The target is an antibiotic biosynthesis monooxygenase family protein from Streptosporangiaceae.

Target sequence: MSAGEPGVRVLVYHRAPEGEEFEEAYRRAADLLAGTEGLLRHELLHSPGHHELYLLVMDWADRDAFTGWEQALRHAHHPSPLRRYQDRSRPGGHYEIHLLVSPDGNTT

Starting minibinder: SMTLREILEELIRIAREIVKANGGKNNKIIYALYKAFRKIFVSLGGSPAEFWSALDDFEDELDQ

The two are predicted to dock like this:
Amino acid sequence: MSAGEPGVRVLVYHRAPEGEEFEEAYRRAADLLAGTEGLLRHELLHSPGHHELYLLVMDWADRDAFTGWEQALRHAHHPSPLRRYQDRSRPGGHYEIHLLVSPDGNTT
Amino acid sequence: SMTLREILEELIRIAREIVKANGGKNNKIIYALYKAFRKIFVSLGGSPAEFWSALDDFEDELDQ
Repeated sequence: MSAGEPGVRVLVYHRAPEGEEFEEAYRRAADLLAGTEGLLRHELLHSPGHHELYLLVMDWADRDAFTGWEQALRHAHHPSPLRRYQDRSRPGGHYEIHLLVSPDGNTT
Repeated sequence: SMTLREILEELIRIAREIVKANGGKNNKIIYALYKAFRKIFVSLGGSPAEFWSALDDFEDELDQ
């Protein structure tokens, strides 16, 4: 399911002093994410000014799809290859859930 | 009154006691406990990400 507009955008913060190792881990994570129910797309961002900072951006159909995926990973005890790089020291934890706000202030 | 951070720390403390009494972290009862604690924390206005970050730190401690 990936044809619709995303309902939520999840920003997952990572810190990786060894960028080549992290980018390889992302490739493995991307393989595992392929076909995930409700995940519409994902991309990895890297800051040229802060070499160890990476941001995973995930577009989900809705919040329940994301929550279900997160809990399934934890119940299966199959952590993402990116888990060890999570920036857990951030206030509010290692990820943020954002709702999209249109210029019109309403849904399409 | 307790802050959300103090509540989270108490939930993690209780989880630690239960995991140790249960002989480890890897079973259905323990993951049901985590889900219940997350639900409590979020219902009080807490961040799901903050809960999971704290829980992941706790679980990494157990693996040490």

All structures and binding outcomes here are computer predictions rather than measurements.

## Mutant 1: Y31A/W52P/D60E

In the starting design, our current lead, Y31 rests against the target's R74 and H75. Binder W52 lies against E70, R74 and Y95 and hydrogen-bonds to E70, while binder D60 forms salt bridges with R83 and R88.

With Y31A/W52P/D60E, the binder likely ranks far below the current lead. No reliable complex emerges. Losing two aromatic side chains and putting proline inside a helix could both hurt, but we cannot separate the three mutations.

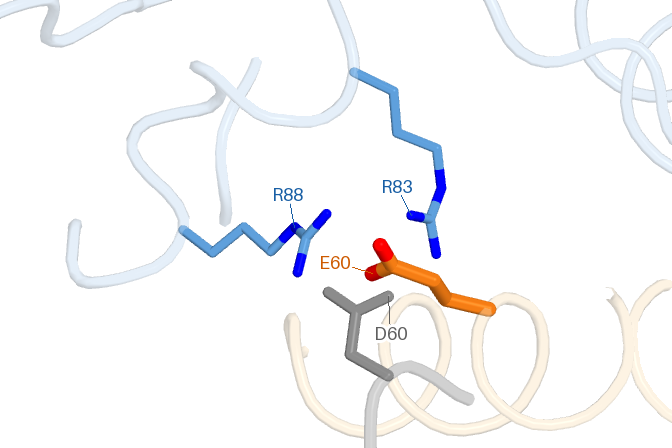
D60E overlaid on the earlier pose near R83 and R88, with the old side chain gray, the new one orange and target residues blue. Only one of the repeated predictions is pictured each time, with dashes for its possible hydrogen bonds; the text counts only contacts that most of the models share.

## Mutant 2: E50D

Binder E50, early in helix 3, touches the target's G92 and makes a backbone-to-backbone hydrogen bond with it.

As long as E50D is included, the binder is predicted to badly underperform the current lead. Its placement becomes uncertain. Aspartate keeps the charge and could make the same backbone bond, so the contacts offer no clear explanation.

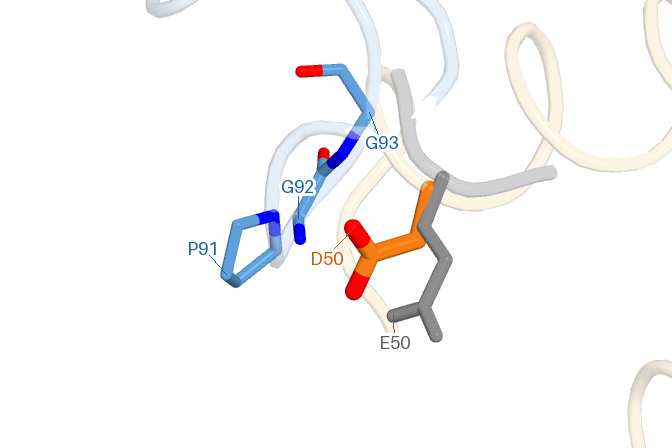
E50D overlaid on the earlier pose, beside target P91, G92 and G93.

## Mutant 3: E59D

Binder E59, farther along helix 3, only grazes the target's R83.

The sequence containing E59D is predicted to bind much more loosely, with no dependable docking position. Aspartate has less reach than glutamate and favors helices less, either of which may matter more than the faint contact suggests.

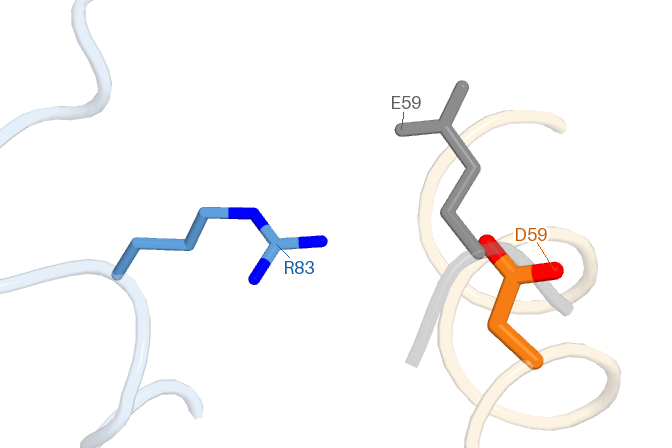
E59D overlaid on the earlier pose, near target R83.

## Mutant 4: D57Y

Binder D57, in helix 3, forms a salt bridge with R88 in a target loop.

With D57Y, the binder likely falls far below the current lead, and the model cannot place it with confidence. Tyrosine is bulky and neutral, so the lost charge pairing is a plausible cause.

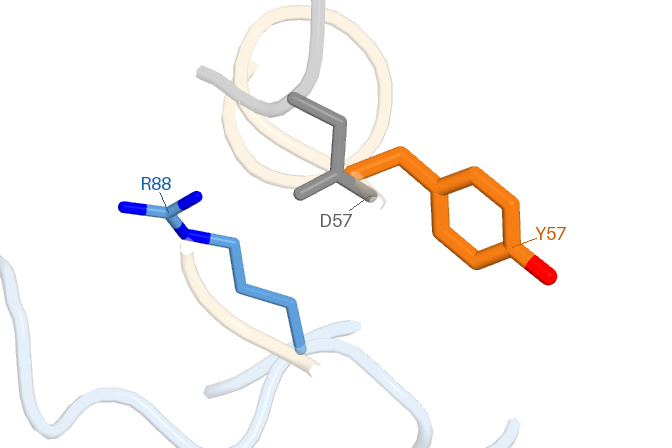
D57Y overlaid on the earlier pose, near target R88.

## Mutant 5: S53Y

Binder S53, in helix 3, sits against the target's R88 and hydrogen-bonds to both the backbone and side chain of H94.

Carrying S53Y, the binder is expected to underperform the current lead by a wide margin. No convincing complex forms. Serine probably fits a tight polar space where tyrosine would crowd the loop and hold its hydroxyl too far out.

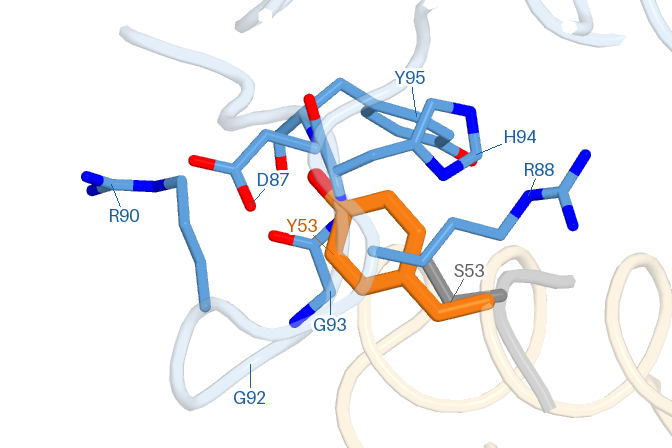
S53Y overlaid on the earlier pose, among target residues including R88, G93 and H94.

## Mutant 6: E50S

This mutation puts serine at binder position 50, where glutamate contacts the target's G92 and shares a backbone hydrogen bond with it.

The sequence containing E50S is predicted to bind more loosely. The backbone bond survives, serine adds hydrogen bonds to the backbones of G92 and G93, and binder D56 gains a salt bridge with R88. Extra bonds evidently do not guarantee a better prediction. Since aspartate also fares poorly here, glutamate's length may matter.

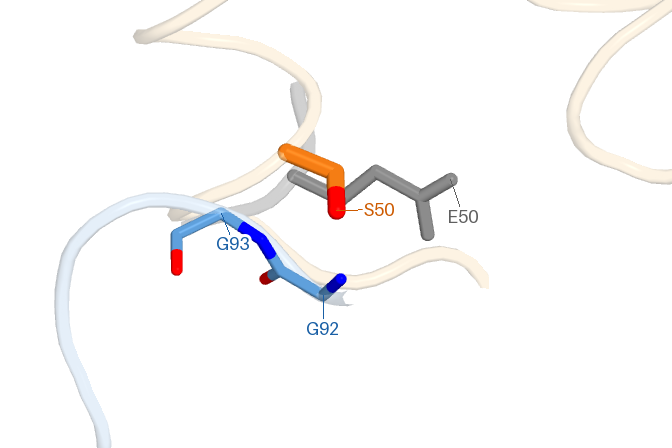
E50S beside target G92 and G93.

## Mutant 7: K25D

Binder K25, in the loop before helix 2, just brushes the target's H77.

With K25D, the binder likely ranks far below the current lead and has no well-defined position on the target. Such a faint contact hardly explains this, though reversing the charge might disturb the binder's own loop.

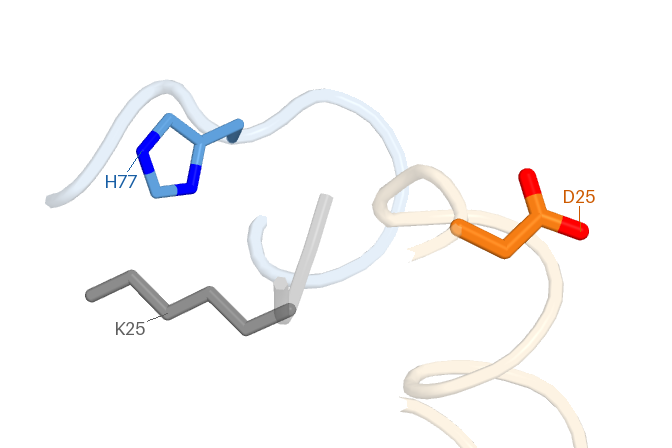
K25D overlaid on the earlier pose, near target H77.

## Mutant 8: Y31F

Binder Y31, in helix 2, lays its ring against R74 and H75 on a target helix. Y31F removes only the hydroxyl.

With Y31F included, the binder is predicted to outbind the current lead. F31 keeps those neighbors and also reaches Q71. The hydroxyl has no recognized hydrogen-bond partner on the target, so dropping it may let the ring settle closer. Y31F is carried forward in the new lead.

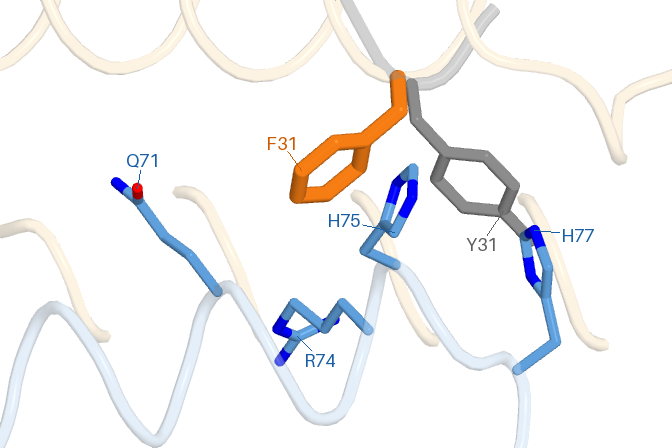
Y31F among target Q71, R74, H75 and H77.

## Mutant 9: E59P

Proline now replaces binder E59, which has only marginal contact with the target's R83.

The sequence containing E59P is predicted to bind far more weakly, and no trustworthy complex appears. Proline lacks the amide hydrogen that a helix needs. Taken with E59D, this suggests that helix 3 must stay well formed here.

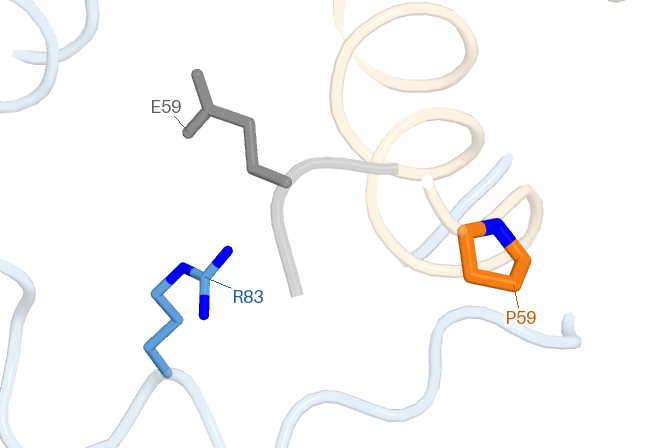
E59P overlaid on the earlier pose, near target R83.

## Mutant 10: S53Y

S53Y returns, now alongside F31. Binder S53 still touches the target's R88 and hydrogen-bonds to H94.

With S53Y, the binder likely ranks far below the current lead, again without a reliable placement. A better ring on helix 2 apparently cannot offset crowding at this loop.

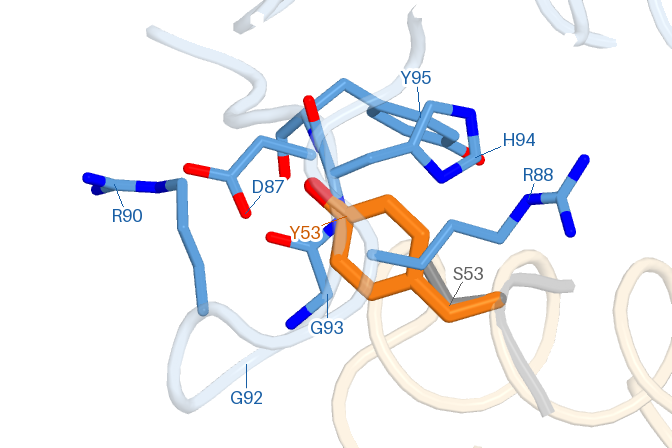
S53Y overlaid on the earlier pose, with target R88, H94 and their neighbors.

## Mutant 11: F31L

Binder F31 presses against the target's Q71, R74 and H75.

As long as F31L is included, the binder is expected to lag far behind the current lead. Leucine still meets R74 and H75 but loses Q71. Tyrosine misses Q71 too and does not suffer so badly, so the likelier cause is losing a flat aromatic face against arginine and histidine.

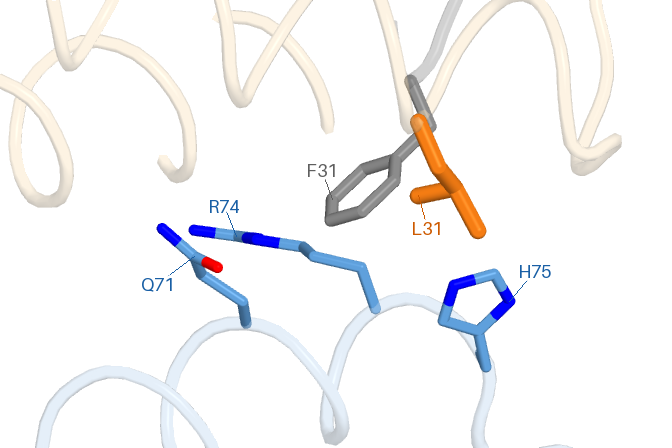
F31L beside target Q71, R74 and H75.

## Mutant 12: E50H/W52I/S53K

All three positions lie in the binder's helix 3. E50 bonds to the backbone of target G92, W52 covers E70, R74 and Y95, and S53 engages R88 and H94.

The sequence containing E50H/W52I/S53K is predicted to bind much more loosely. The model finds no credible arrangement. Lysine beside R88 could bring both crowding and repulsion, but no single mutation can be blamed.

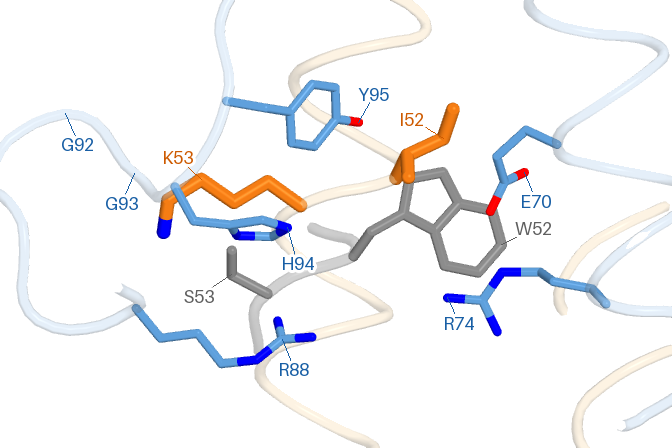
W52I and S53K overlaid on the earlier pose, near target E70, R74, R88, H94 and Y95.

## Mutant 13: A49G

Binder A49, near the start of helix 3, sets its methyl group against the target's G93 and Y95.

With A49G, the binder likely ranks above the current lead. G49 lightly skims the stretch from G92 to Y95, and binder P48 now rests on Y95. Removing the methyl may let the helix tip nestle closer, outweighing glycine's usual cost in a helix. A49G joins Y31F in the lead.

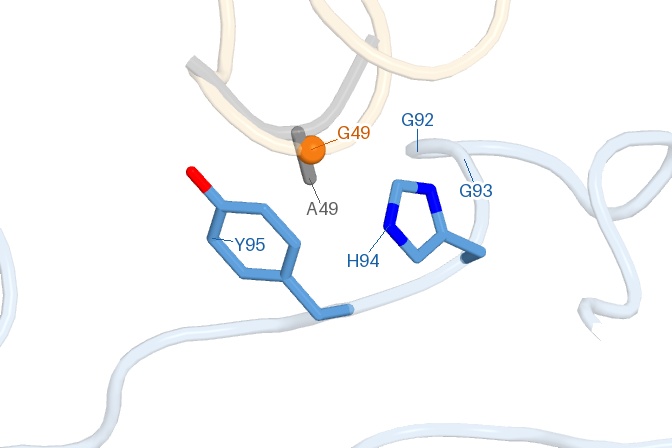
A49G beside target G92, G93, H94 and Y95.

## Mutant 14: K35Q

Binder K35, in helix 2, leans on the target's Q71.

With K35Q included, the binder is predicted to track the current lead closely. Glutamine keeps the contact and adds a hydrogen bond to Q71, which perhaps just replaces bonds to water. The positive charge seems dispensable, but the lead retains K35.

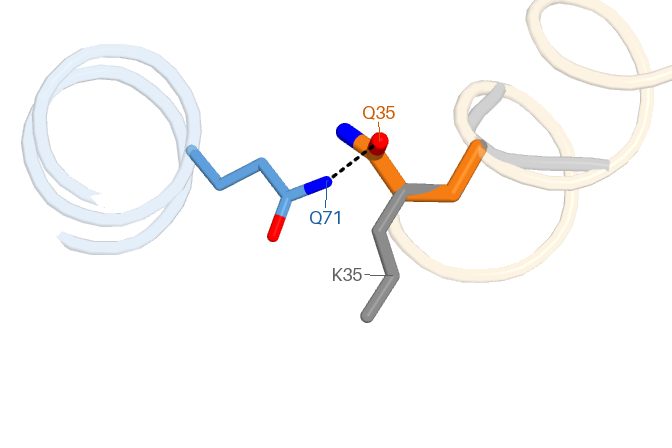
K35Q beside target Q71.

## Mutant 15: Y34F/K35Q/E50Q

Binder Y34, in helix 2, has no consistent target contact. K35 touches the target's Q71, and E50 holds the backbone of G92.

The sequence containing Y34F/K35Q/E50Q is predicted to bind more loosely. F34 remains out of steady contact and both glutamines keep the old partners, so the contacts do not explain the drop. Because K35Q alone is neutral, suspicion falls on Y34F, E50Q or the combination.

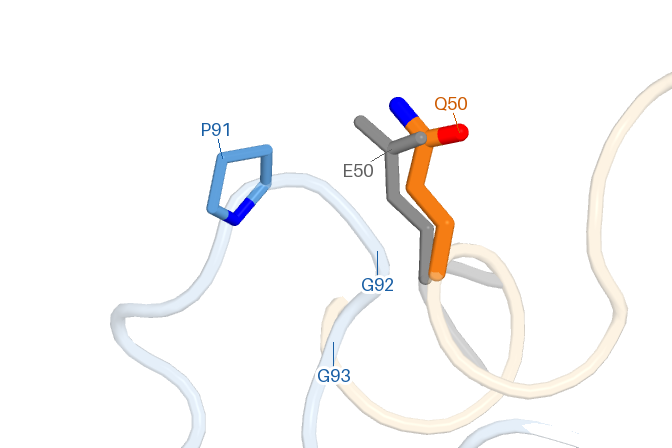
E50Q beside target P91, G92 and G93.

## Mutant 16: N27F/E50Q/S53T

Binder N27, in helix 2, makes no lasting target contact. E50 meets the target's G92, while S53 meets R88 and H94.

With N27F/E50Q/S53T, the binder likely ranks far below the current lead. Yet F27 reaches H77, Q50 adds a hydrogen bond to the backbone of P91, and T53 preserves serine's contacts. Elsewhere, binder Y34 gains Q71, and L55 and E59 gain R74, while D56 stops packing against R88. Threonine's extra methyl might shift the helix, but its effect is not isolated.

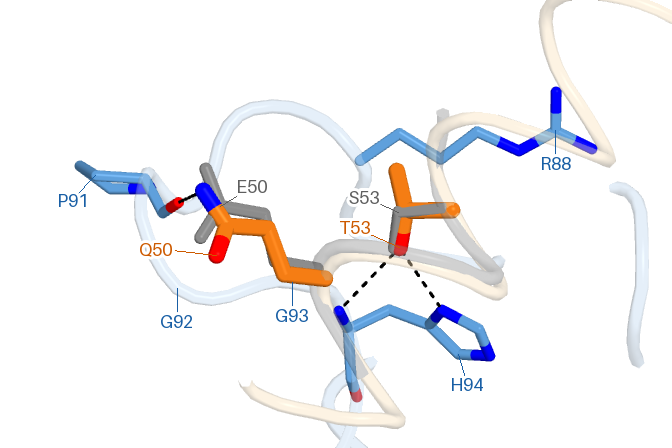
S53T and E50Q near target R88, P91, G92, G93 and H94.

## Mutant 17: I30L/S47P/G49A

Binder I30, in helix 2, has no regular target partner. S47, just before helix 3, hydrogen-bonds to the backbone of target G92, and G49 skims G92 through Y95.

Carrying I30L/S47P/G49A, the binder is expected to fall well short of the current lead, with no reliable bound position. Proline removes serine's hydroxyl and G49A undoes an earlier gain. Both may contribute, and the effect of I30L is unknown.

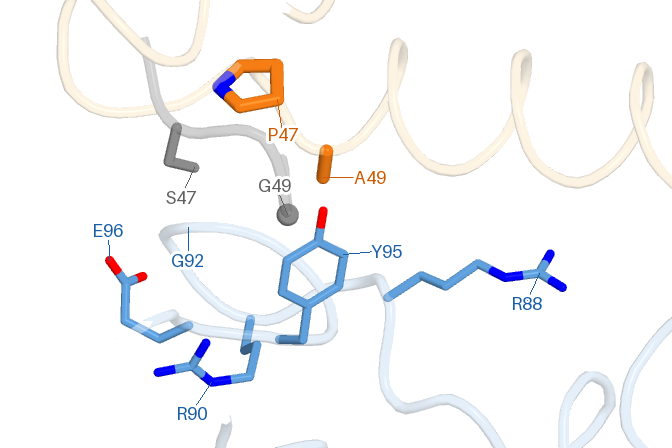
G49A and S47P overlaid on the earlier pose, near target residues including G92 and Y95.

## Mutant 18: P48D/W52D/L55F

In the binder's helix 3, P48 rests on the target's Y95, W52 lies across E70, R74 and Y95, and L55 makes no steady contact.

The sequence containing P48D/W52D/L55F is predicted to bind more tightly, and becomes the lead. D48 forms a salt bridge with R63, hydrogen-bonds to Y95 through its backbone, and contacts Y95 and I97. D52 touches and hydrogen-bonds to Y95, despite sitting near the like-charged E70, while F55 only grazes R74.

Binder Y34 now hydrogen-bonds to E70 and lies against Q71 and R74, as K35 loses Q71. Removing tryptophan may make room for Y34, but the credit belongs to the three mutations together.

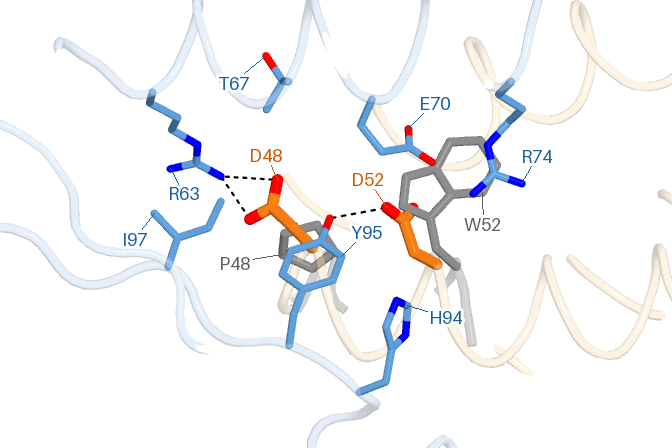
W52D and P48D among target residues including R63, E70, R74, Y95 and I97.

## What the target wants

The best design carries Y31F/P48D/A49G/W52D/L55F. It is predicted to bind far better than the start, with a confidently modelled interface.

Final sequence: SMTLREILEELIRIAREIVKANGGKNNKIIFALYKAFRKIFVSLGGSDGEFDSAFDDFEDELDQ

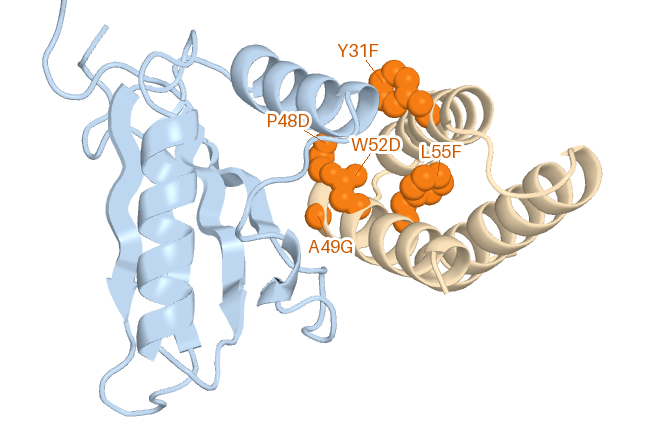
The final complex, with the target pale blue, the binder pale orange and side chains that differ from the start as orange spheres.

The predictions favor an acidic helix 3 facing the target's arginines. Binder D48 pairs with R63, D56 and E59 with R74 and R83, D57 with R88, and D60 with R83 and R88.

Along the target's G92 to Y95 stretch, they favor a close fit, with glycine at binder position 49, hydrogen-bonding serines at 47 and 53, and glutamate at 50. Aspartate at 52 is favored in company with D48 and F55.

On helix 2, they favor aromatic rings against the target's E70 to H75 surface, with phenylalanine at 31 and Y34 bonding to E70. Binder N27 and R38 add contacts with H77 and Y95, while position 35 accepts lysine or glutamine.

The predictions disfavor bulk at 53, leucine at 31, tyrosine at 57, aspartate at 25, shorter side chains at 50 or 59, and proline within the body of helix 3.